# Editing a minibinder against an HTH marR-type domain-containing protein

The target is a bacterial HTH marR-type domain-containing protein.

Target sequence: MGTRGVTTAGTSLTGSLTRAARAVAARVEQVLAKEGLTLDQWLVLDALSGKGGLAMADLADRTLATAPTLTRVVDKLVTTAQAYREVDAADRRRVLVHLSARGRATYRRVATKVSEVEAGLAVPDDVLVALRGLGD

Starting binder: MKYKLVVHAKKDGIALFKEIISEEMKNKIQSEMKKNALEVDPENGLVLKKEVAEKILKEFGIKVELKTSEPIVIADFIPLN

In silico complex, binder last:
């Protein structure tokens, strides 16, 4: 009768992903702190980086921020001239948040630095694809 | 290349005016606004007194009243591509 080594059961999928997310966020936050940005501010800038503006509901979905957090972050970006609001002329209840020219410049500069940190984690592309699939 | 000129109130961030302009017009307006800006950053927008922004826009044929109680506005020149 042969005996094989038994691999100790690892951390659950949920635990492993939670620890990984916190570790990655901590590394990204180190870069962001040098730029005077919080992680929540960065996630809003990143969500707004595409074309057009986003309503607050769309920002909440993309950033996973609570409504009070998102309001505070958007207000901060507005007061620092990194974002602006546009009221929809056809529906004045609808307000879109846009990056200003300053906000887009901040995004581009910081995105390069964040990309460098993430590249240094050496996460294989097939792992990234799998993670995106879980979020669908 | 064309640009969207957006003028928004500094504190509440509400867009007060927007117009699509040619690159030539963008360069002319931006140059004049830089001479009068409270804060100048060629990549990040121009901070101006409201009445100064109105005066400069009128000089370039854009007659607008910036309807806000805020005394300070930001002029943004956003490329459209």
């Amino acid at each position: 009768m042969g005996t094989r080594g038994v691999t100790t059961a690892g951390t659950s999928l949920t635990g492993s992903l939670t620890r990984a997310a916190r570790a990655v966020a901590a590394r990204v936050e180190q870069v962001l702190a040098k730029e005077g940005l919080t992680l929540d501010q960065w996630l809003v800038l990143d969500a707004l980086s595409g074309k057009g503006g986003l309503a607050m509901a769309d920002l909440a979905d993309r950033t996973l921020a609570t409504a009070p957090t998102l309001t505070r972050v958007v207000d901060k970006l507005v007061t620092t001239a990194q974002a602006y609001r546009e009221v929809d002329a056809a529906d004045r209840r609808r307000v879109l948040v846009h990056l200003s020219a300053r906000g887009r410049a901040t995004y581009r500069r910081v995105a390069t630095k964040v990309s460098e940190v993430e590249a240094g984690l050496a996460v294989p592309d097939d792992v990234l694809v799998a993670l995106r699939g879980l979020g669908d | 290349m064309k640009y969207k000129l957006v003028v928004h109130a500094k504190k509440d961030g509400i867009a007060l005016f927007k117009e699509i302009i040619s690159e030539e017009m963008k360069n002319k307006i931006q140059s004049e606004m830089k001479k009068n800006a409270l804060e100048v950053d060629p990549e990040n927008g121009l901070v101006l007194k409201k009445e100064v922004a109105e005066k400069i826009l009128k000089e370039f044929g854009i007659k607008v009243e910036l309807k806000t109680s805020e005394p300070i506005v930001i002029a943004d020149f956003i490329p459209l591509n």

All structures and binding effects described here come from computation, not from measurement.

## Candidate 1: G13Y

The binder's Gly13 sits in a loop and shares a backbone hydrogen bond with target Arg85. G13Y is computed to be unfavorable, so the starting design remains the running best. The variant has no reliable bound position. A plausible reason is that a tyrosine ring cannot fit where the two backbones approach so closely.

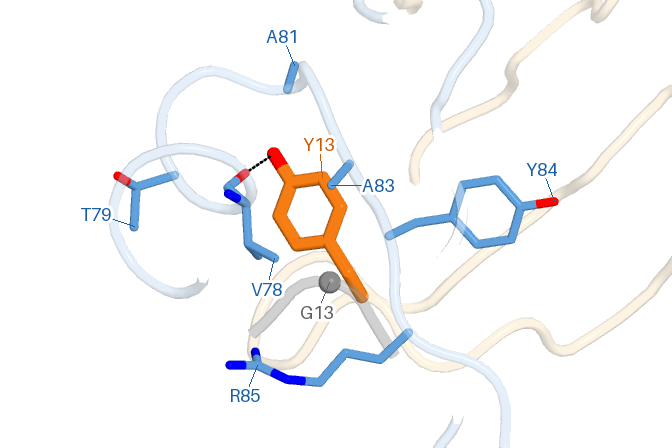
G13Y, with the old residue in gray, the new side chain in orange, and target residues including Val78, Tyr84 and Arg85 in blue. Each close-up shows one of several predicted models, with close polar atoms joined by dashes; only those that persist from model to model count as bonds in the text.

## Candidate 2: A15V and K18R

Binder loop residue Ala15 rests against target Tyr84 and Glu86 and hydrogen-bonds to Arg85, backbone to backbone. Lys18, on the binder's second strand, forms a salt bridge with that same Glu86. Together, A15V and K18R are predicted to diminish binding. The resulting contacts are uncertain. Arginine keeps the positive charge, so crowding by the branched valine is a tempting explanation, but either edit could be responsible.

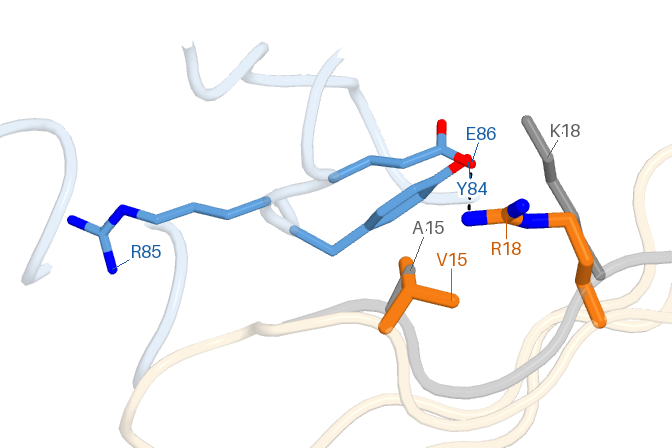
A15V and K18R beside target Tyr84, Arg85 and Glu86.

## Candidate 3: K4M and G13E

K4M replaces a lysine on the binder's first strand that only grazes target Tyr84, while G13E replaces the glycine bonded to target Arg85. The calculation disfavors this pair and cannot place the binder with confidence. Glutamate may obstruct the close backbone approach, although losing the lysine could also matter.

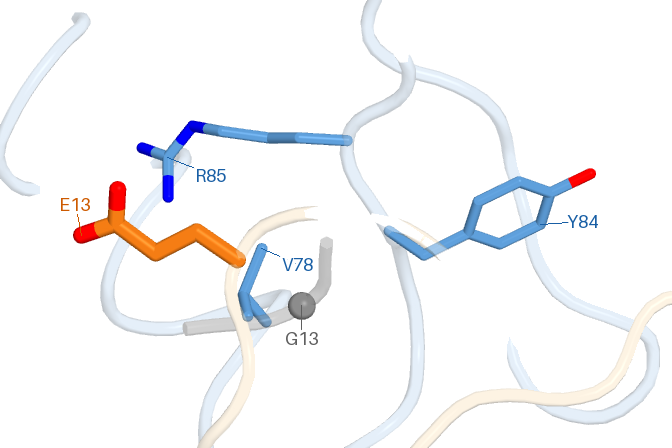
G13E with target Val78, Tyr84 and Arg85.

## Candidate 4: E39P and D76N

Glu39, on the binder's third strand, brushes target Arg102. Asp76, on its fifth, lies against target Ser100 and Ala101 and hydrogen-bonds to the Ala101 backbone. With E39P and D76N, predicted binding is essentially unchanged, and neither edit is carried forward. Pro39 makes no lasting contact, and Asn76 retains only the packing against Ser100. The contacts do not explain why these losses are tolerated.

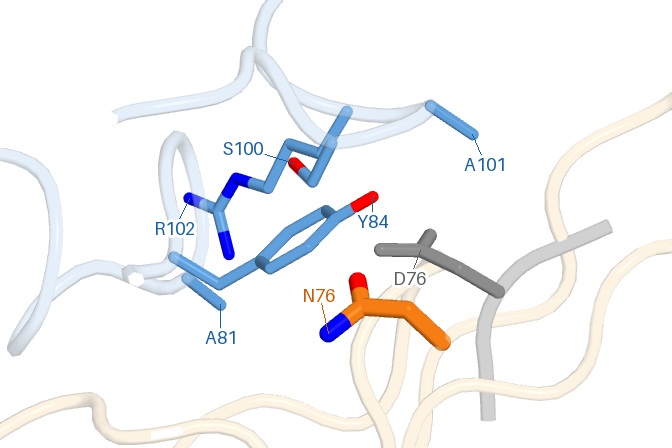
D76N among target Ala81, Tyr84, Ser100, Ala101 and Arg102.

## Candidate 5: G13W and N81D

G13W puts tryptophan at the binder's backbone link to target Arg85. N81D changes the binder's terminal residue, which has no regular partner on the target. This candidate is expected to be a weaker binder, and no dependable complex emerges. The bulky indole seems the likelier cause, given where it sits, but the edits are not separated.

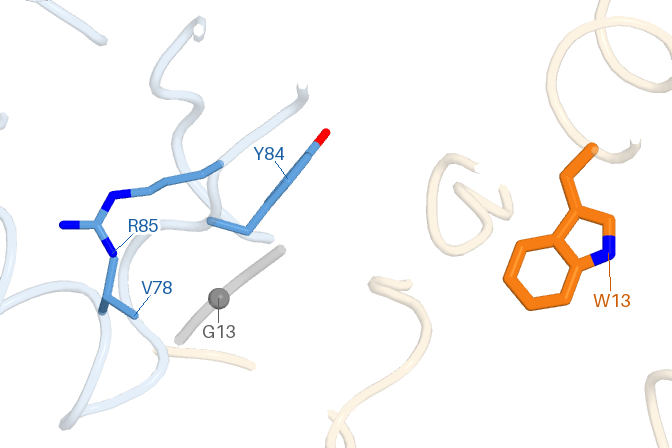
G13W laid onto the earlier design's pose, with target Val78, Tyr84 and Arg85.

## Candidate 6: D76N

Here D76N stands alone, swapping the binder's carboxylate beside target Ser100 and Ala101 for a neutral amide. The modelled interface deteriorates, and the binder's placement becomes uncertain. A carboxylate is generally the stronger acceptor for a backbone NH, which may suit this site. Why the same edit is tolerated alongside E39P is unclear.

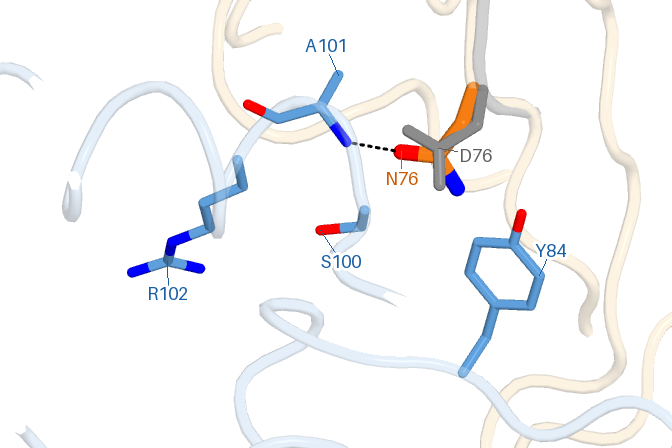
D76N near target Tyr84, Ser100, Ala101 and Arg102.

## Candidate 7: K11R

Binder loop residue Lys11 makes only glancing contact with target Val78 and Thr79. K11R is predicted to boost binding and becomes part of the running best. Arg11 skims the same residues just as lightly. Arginine spreads its charge over a broader group with more hydrogen-bond donors, but no new contact accounts for the gain.

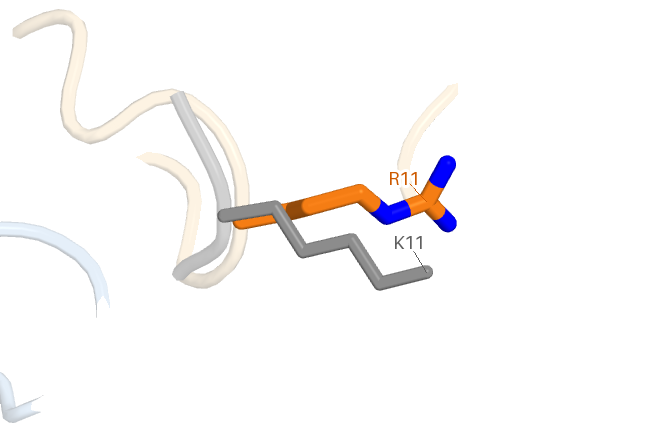
K11R, with no target residue close enough to be drawn.

## Candidate 8: V6L

Val6, on the binder's first strand, sits against target Tyr84. V6L is computed to be strongly unfavorable, leaving no trustworthy binding mode. Both side chains are hydrophobic, so shape is the probable issue. Leucine reaches farther toward the ring and lacks the beta branching that suits valine to a strand.

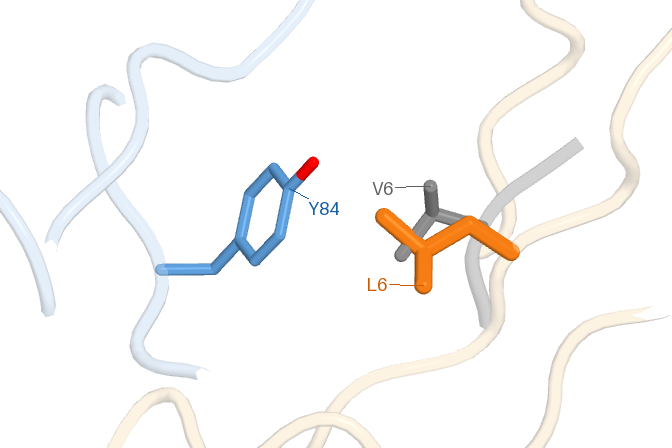
V6L next to target Tyr84.

## Candidate 9: E43D and D76V

Binder loop residue Glu43 shares a backbone hydrogen bond with target Arg102 and touches target Ala105. E43D shortens it, while D76V replaces the aspartate bonded to target Ala101. The result is expected to be a much weaker binder, with contacts too uncertain to read. Valine's side chain cannot accept a hydrogen bond, and Asp43 may pack less well, so both could contribute.

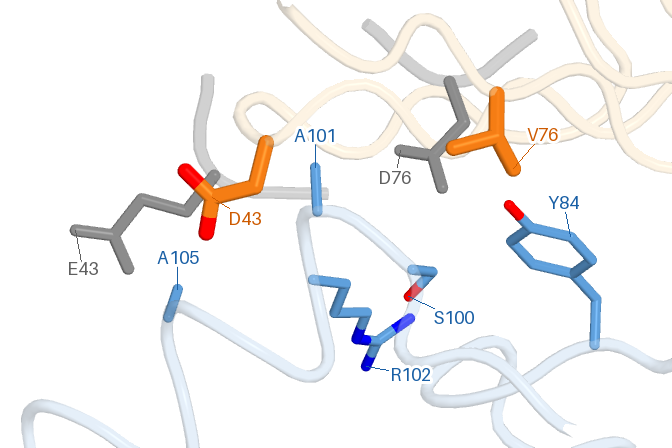
E43D and D76V with target Tyr84, Ser100, Ala101, Arg102 and Ala105.

## Candidate 10: G13N

G13N adds a modest polar side chain where the binder's loop meets the backbone of target Arg85. The calculation heavily disfavors it and finds no convincing docked arrangement. Asparagine often tolerates the backbone angles that glycine adopts, so this result suggests a shortage of room, though loop geometry may still play a part.

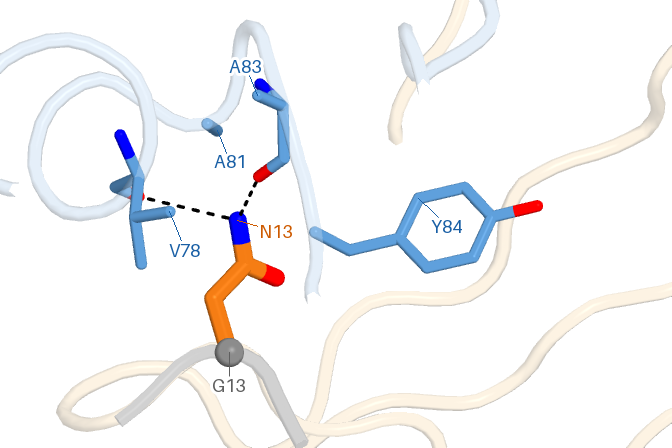
G13N among target Val78, Ala81, Ala83 and Tyr84.

## Candidate 11: D12L and E43V

D12L and E43V make two acidic binder loop residues hydrophobic. Asp12 hydrogen-bonds through its backbone to target Arg85, and Glu43 contacts target Arg102 and Ala105. The combination is predicted to diminish binding, and its bound geometry is unresolved. Backbone hydrogen bonds can in principle survive such swaps, so the cost may come from altered loop shape or lost charge.

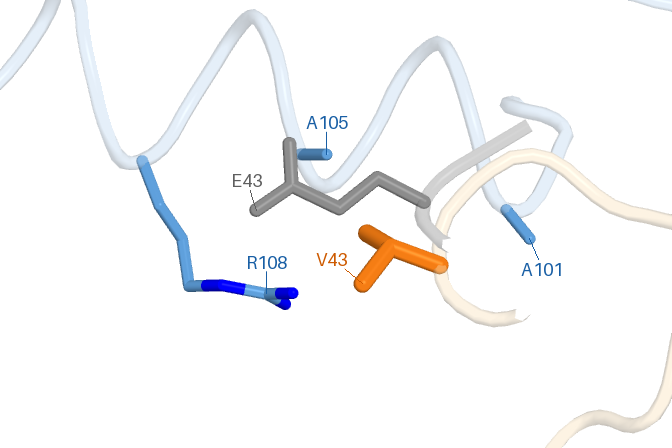
E43V near target Ala101, Ala105 and Arg108.

## Candidate 12: V6M and H8L

Val6 and His8 project from the binder's first strand onto target Tyr84. With V6M and H8L, the modelled interface deteriorates sharply. Neither new side chain can be placed reliably against the target. Methionine may be too long at position 6, as leucine seems to be, and Leu8 gives up a flat ring.

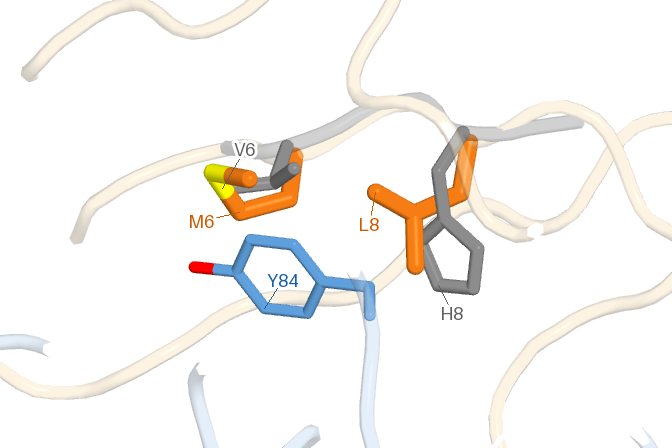
V6M and H8L laid onto the earlier design's pose, beside target Tyr84.

## Candidate 13: G13L and E43Q

G13L enlarges the binder residue paired with target Arg85, and E43Q neutralizes the one beside target Arg102 and Ala105. This pair is computed to be highly unfavorable and yields no well-defined complex. Crowding at position 13 would fit the other replacements of that glycine, while the effect of Gln43 is unknown.

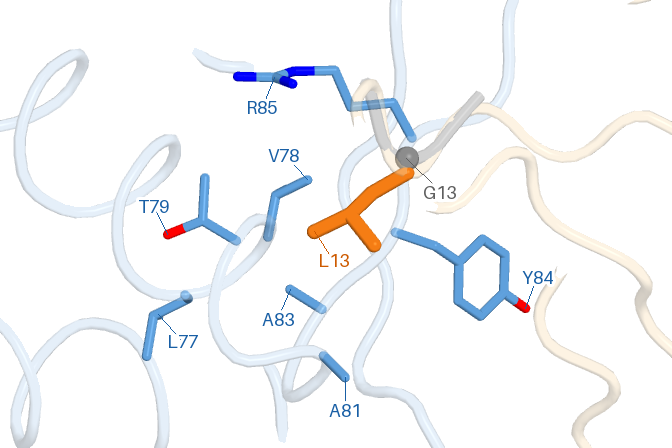
G13L laid onto the earlier design's pose, with target residues including Val78, Tyr84 and Arg85.

## Candidate 14: H8Y and D12T

H8Y changes the binder ring that lies against target Tyr84, and D12T changes the loop residue whose backbone bonds to target Arg85. The modelled interface improves, and both edits join K11R in the running best. Tyr8 keeps the packing and Thr12 keeps the hydrogen bond. The larger ring may cover Tyr84 better, or threonine may suit the loop, but neither can be credited alone.

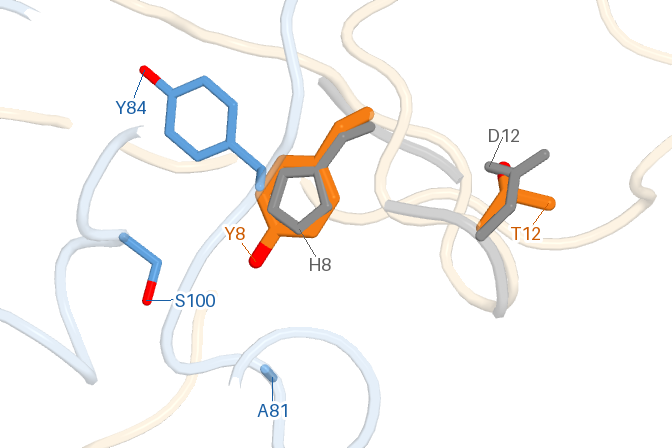
H8Y and D12T with target Ala81, Tyr84 and Ser100.

## Candidate 15: Y8R and A53V

Y8R replaces the binder's new aromatic partner for target Tyr84. A53V lies in the binder's second helix, at a position with no persistent target contact. The edits are predicted to diminish binding greatly, and the binder's position is left in doubt. Losing the ring is a likely cause, although Val53 could also disturb the fold.

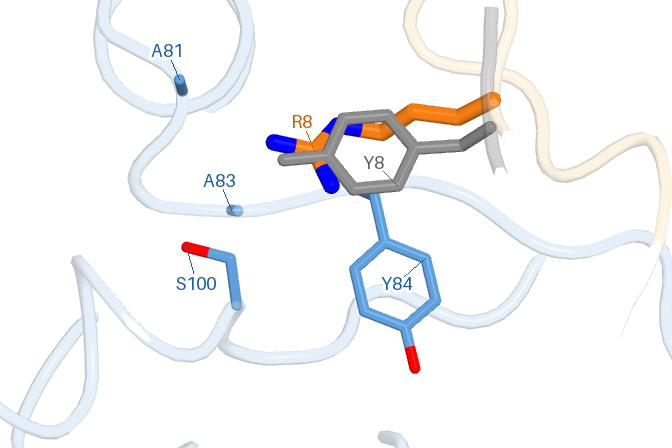
Y8R near target Ala81, Ala83, Tyr84 and Ser100.

## Candidate 16: Y8R and N44D

Y8R again replaces the ring against target Tyr84, now with N44D on the binder's fourth strand. Asn44 touches target Arg102 in the starting design but has no stable contact in the running best. This candidate is strongly disfavored by the calculation. Arg8 still lies against Tyr84, and Asp44 just reaches Arg102. Since both Y8R candidates fare so poorly, a flexible, charged chain probably substitutes badly for the ring even when contact persists.

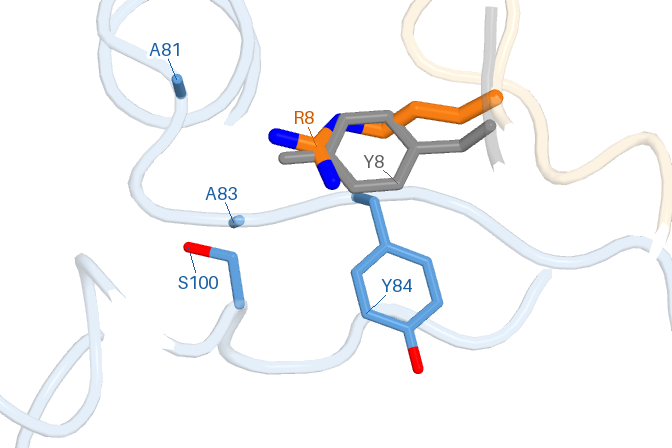
Y8R with target Tyr84, Ala81, Ala83 and Ser100.

## Candidate 17: K18V and D41L

K18V removes the binder lysine that forms a salt bridge with target Glu86. D41L replaces an aspartate on the binder's third strand that has no consistent target contact. The candidate is expected to be a much stronger binder and becomes the running best.

Val18 still touches Glu86, and Leu41 lightly meets target Ala81. Elsewhere, binder Lys4 takes over the Glu86 salt bridge and hydrogen-bonds to target Tyr84, while binder Pro42 settles against target Arg102. The binder's Ile14 and Ala15 lose their packing against target Arg85 and Tyr84, respectively. The gain may come from this broader rearrangement, perhaps helped by valine's preference for strands, and cannot be assigned to either edit.

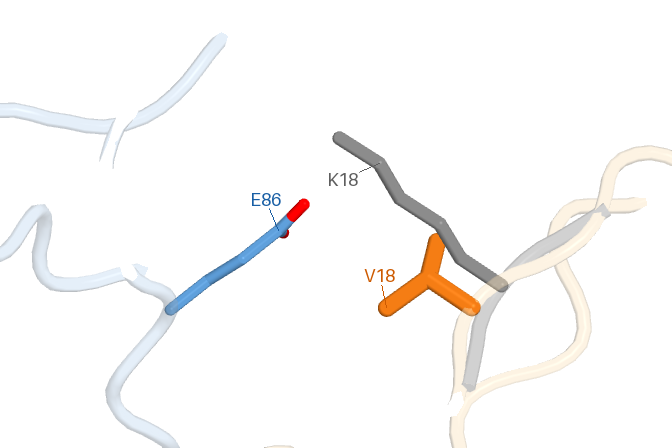
K18V beside target Glu86.

## Candidate 18: D76S

D76S shortens the binder residue that rests on target Ser100 and Ala101 and bonds to the latter's backbone. The edit is computed to be unfavorable and is not kept. Ser76 preserves the hydrogen bond but loses the packing, and binder Val18 loses its packing against target Glu86. Aspartate's size or charge apparently adds something beyond the hydrogen bond.

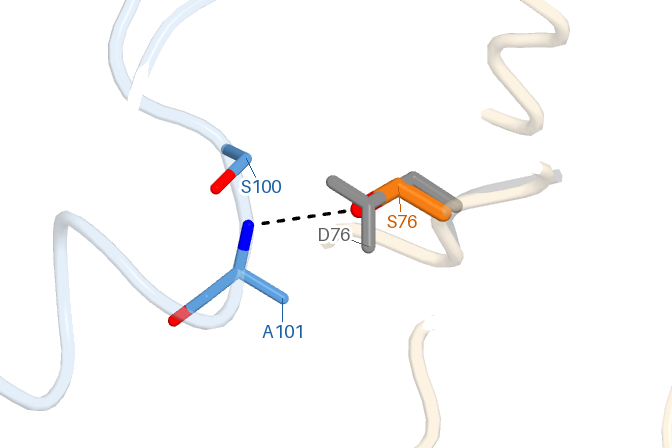
D76S with target Ser100 and Ala101.

## The design with H8Y, K11R, D12T, K18V and D41L

Candidate 17 is the best overall. It is predicted to bind far better than the starting design, and its interface is modelled with confidence.

Final binder: MKYKLVVYAKRTGIALFVEIISEEMKNKIQSEMKKNALEVLPENGLVLKKEVAEKILKEFGIKVELKTSEPIVIADFIPLN

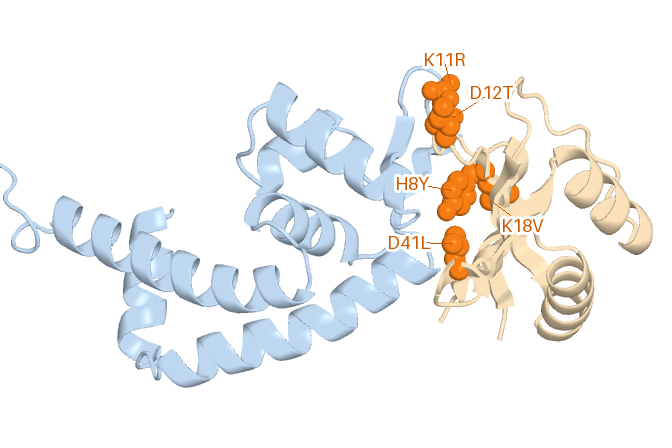
The whole final complex, with the target in pale blue, the binder in pale orange, and side chains that differ from the start as orange spheres.

## What this target wants from a binder

The predictions favor a close fit around target Tyr84, supplied by the binder's compact Val6, aromatic Tyr8 and hydrophobic Ile78, the last of which is never varied. Candidates with longer side chains at position 6, or with leucine or arginine at position 8, are strongly disfavored.

Target Arg85 is held by the backbone of binder Thr12, Gly13 and Ala15. Glycine is preferred at position 13 over every replacement tried, and weaker evidence supports keeping position 15 small. Nearby, arginine is favored over lysine at position 11, for unclear reasons.

At target Glu86, the preferred model takes its salt bridge from binder Lys4 and its packing from Ala15 and Val18. That arrangement appears when Val18 and Leu41 arrive together, so the predictions support them as a pair.

Along target Ser100 to Ala105, binder Pro42 and Glu43 provide packing, while Asp76 both packs and hydrogen-bonds. Every candidate that alters Glu43 is disfavored, though each carries another edit. At position 76, the predictions favor keeping aspartate and avoiding serine, asparagine and probably valine.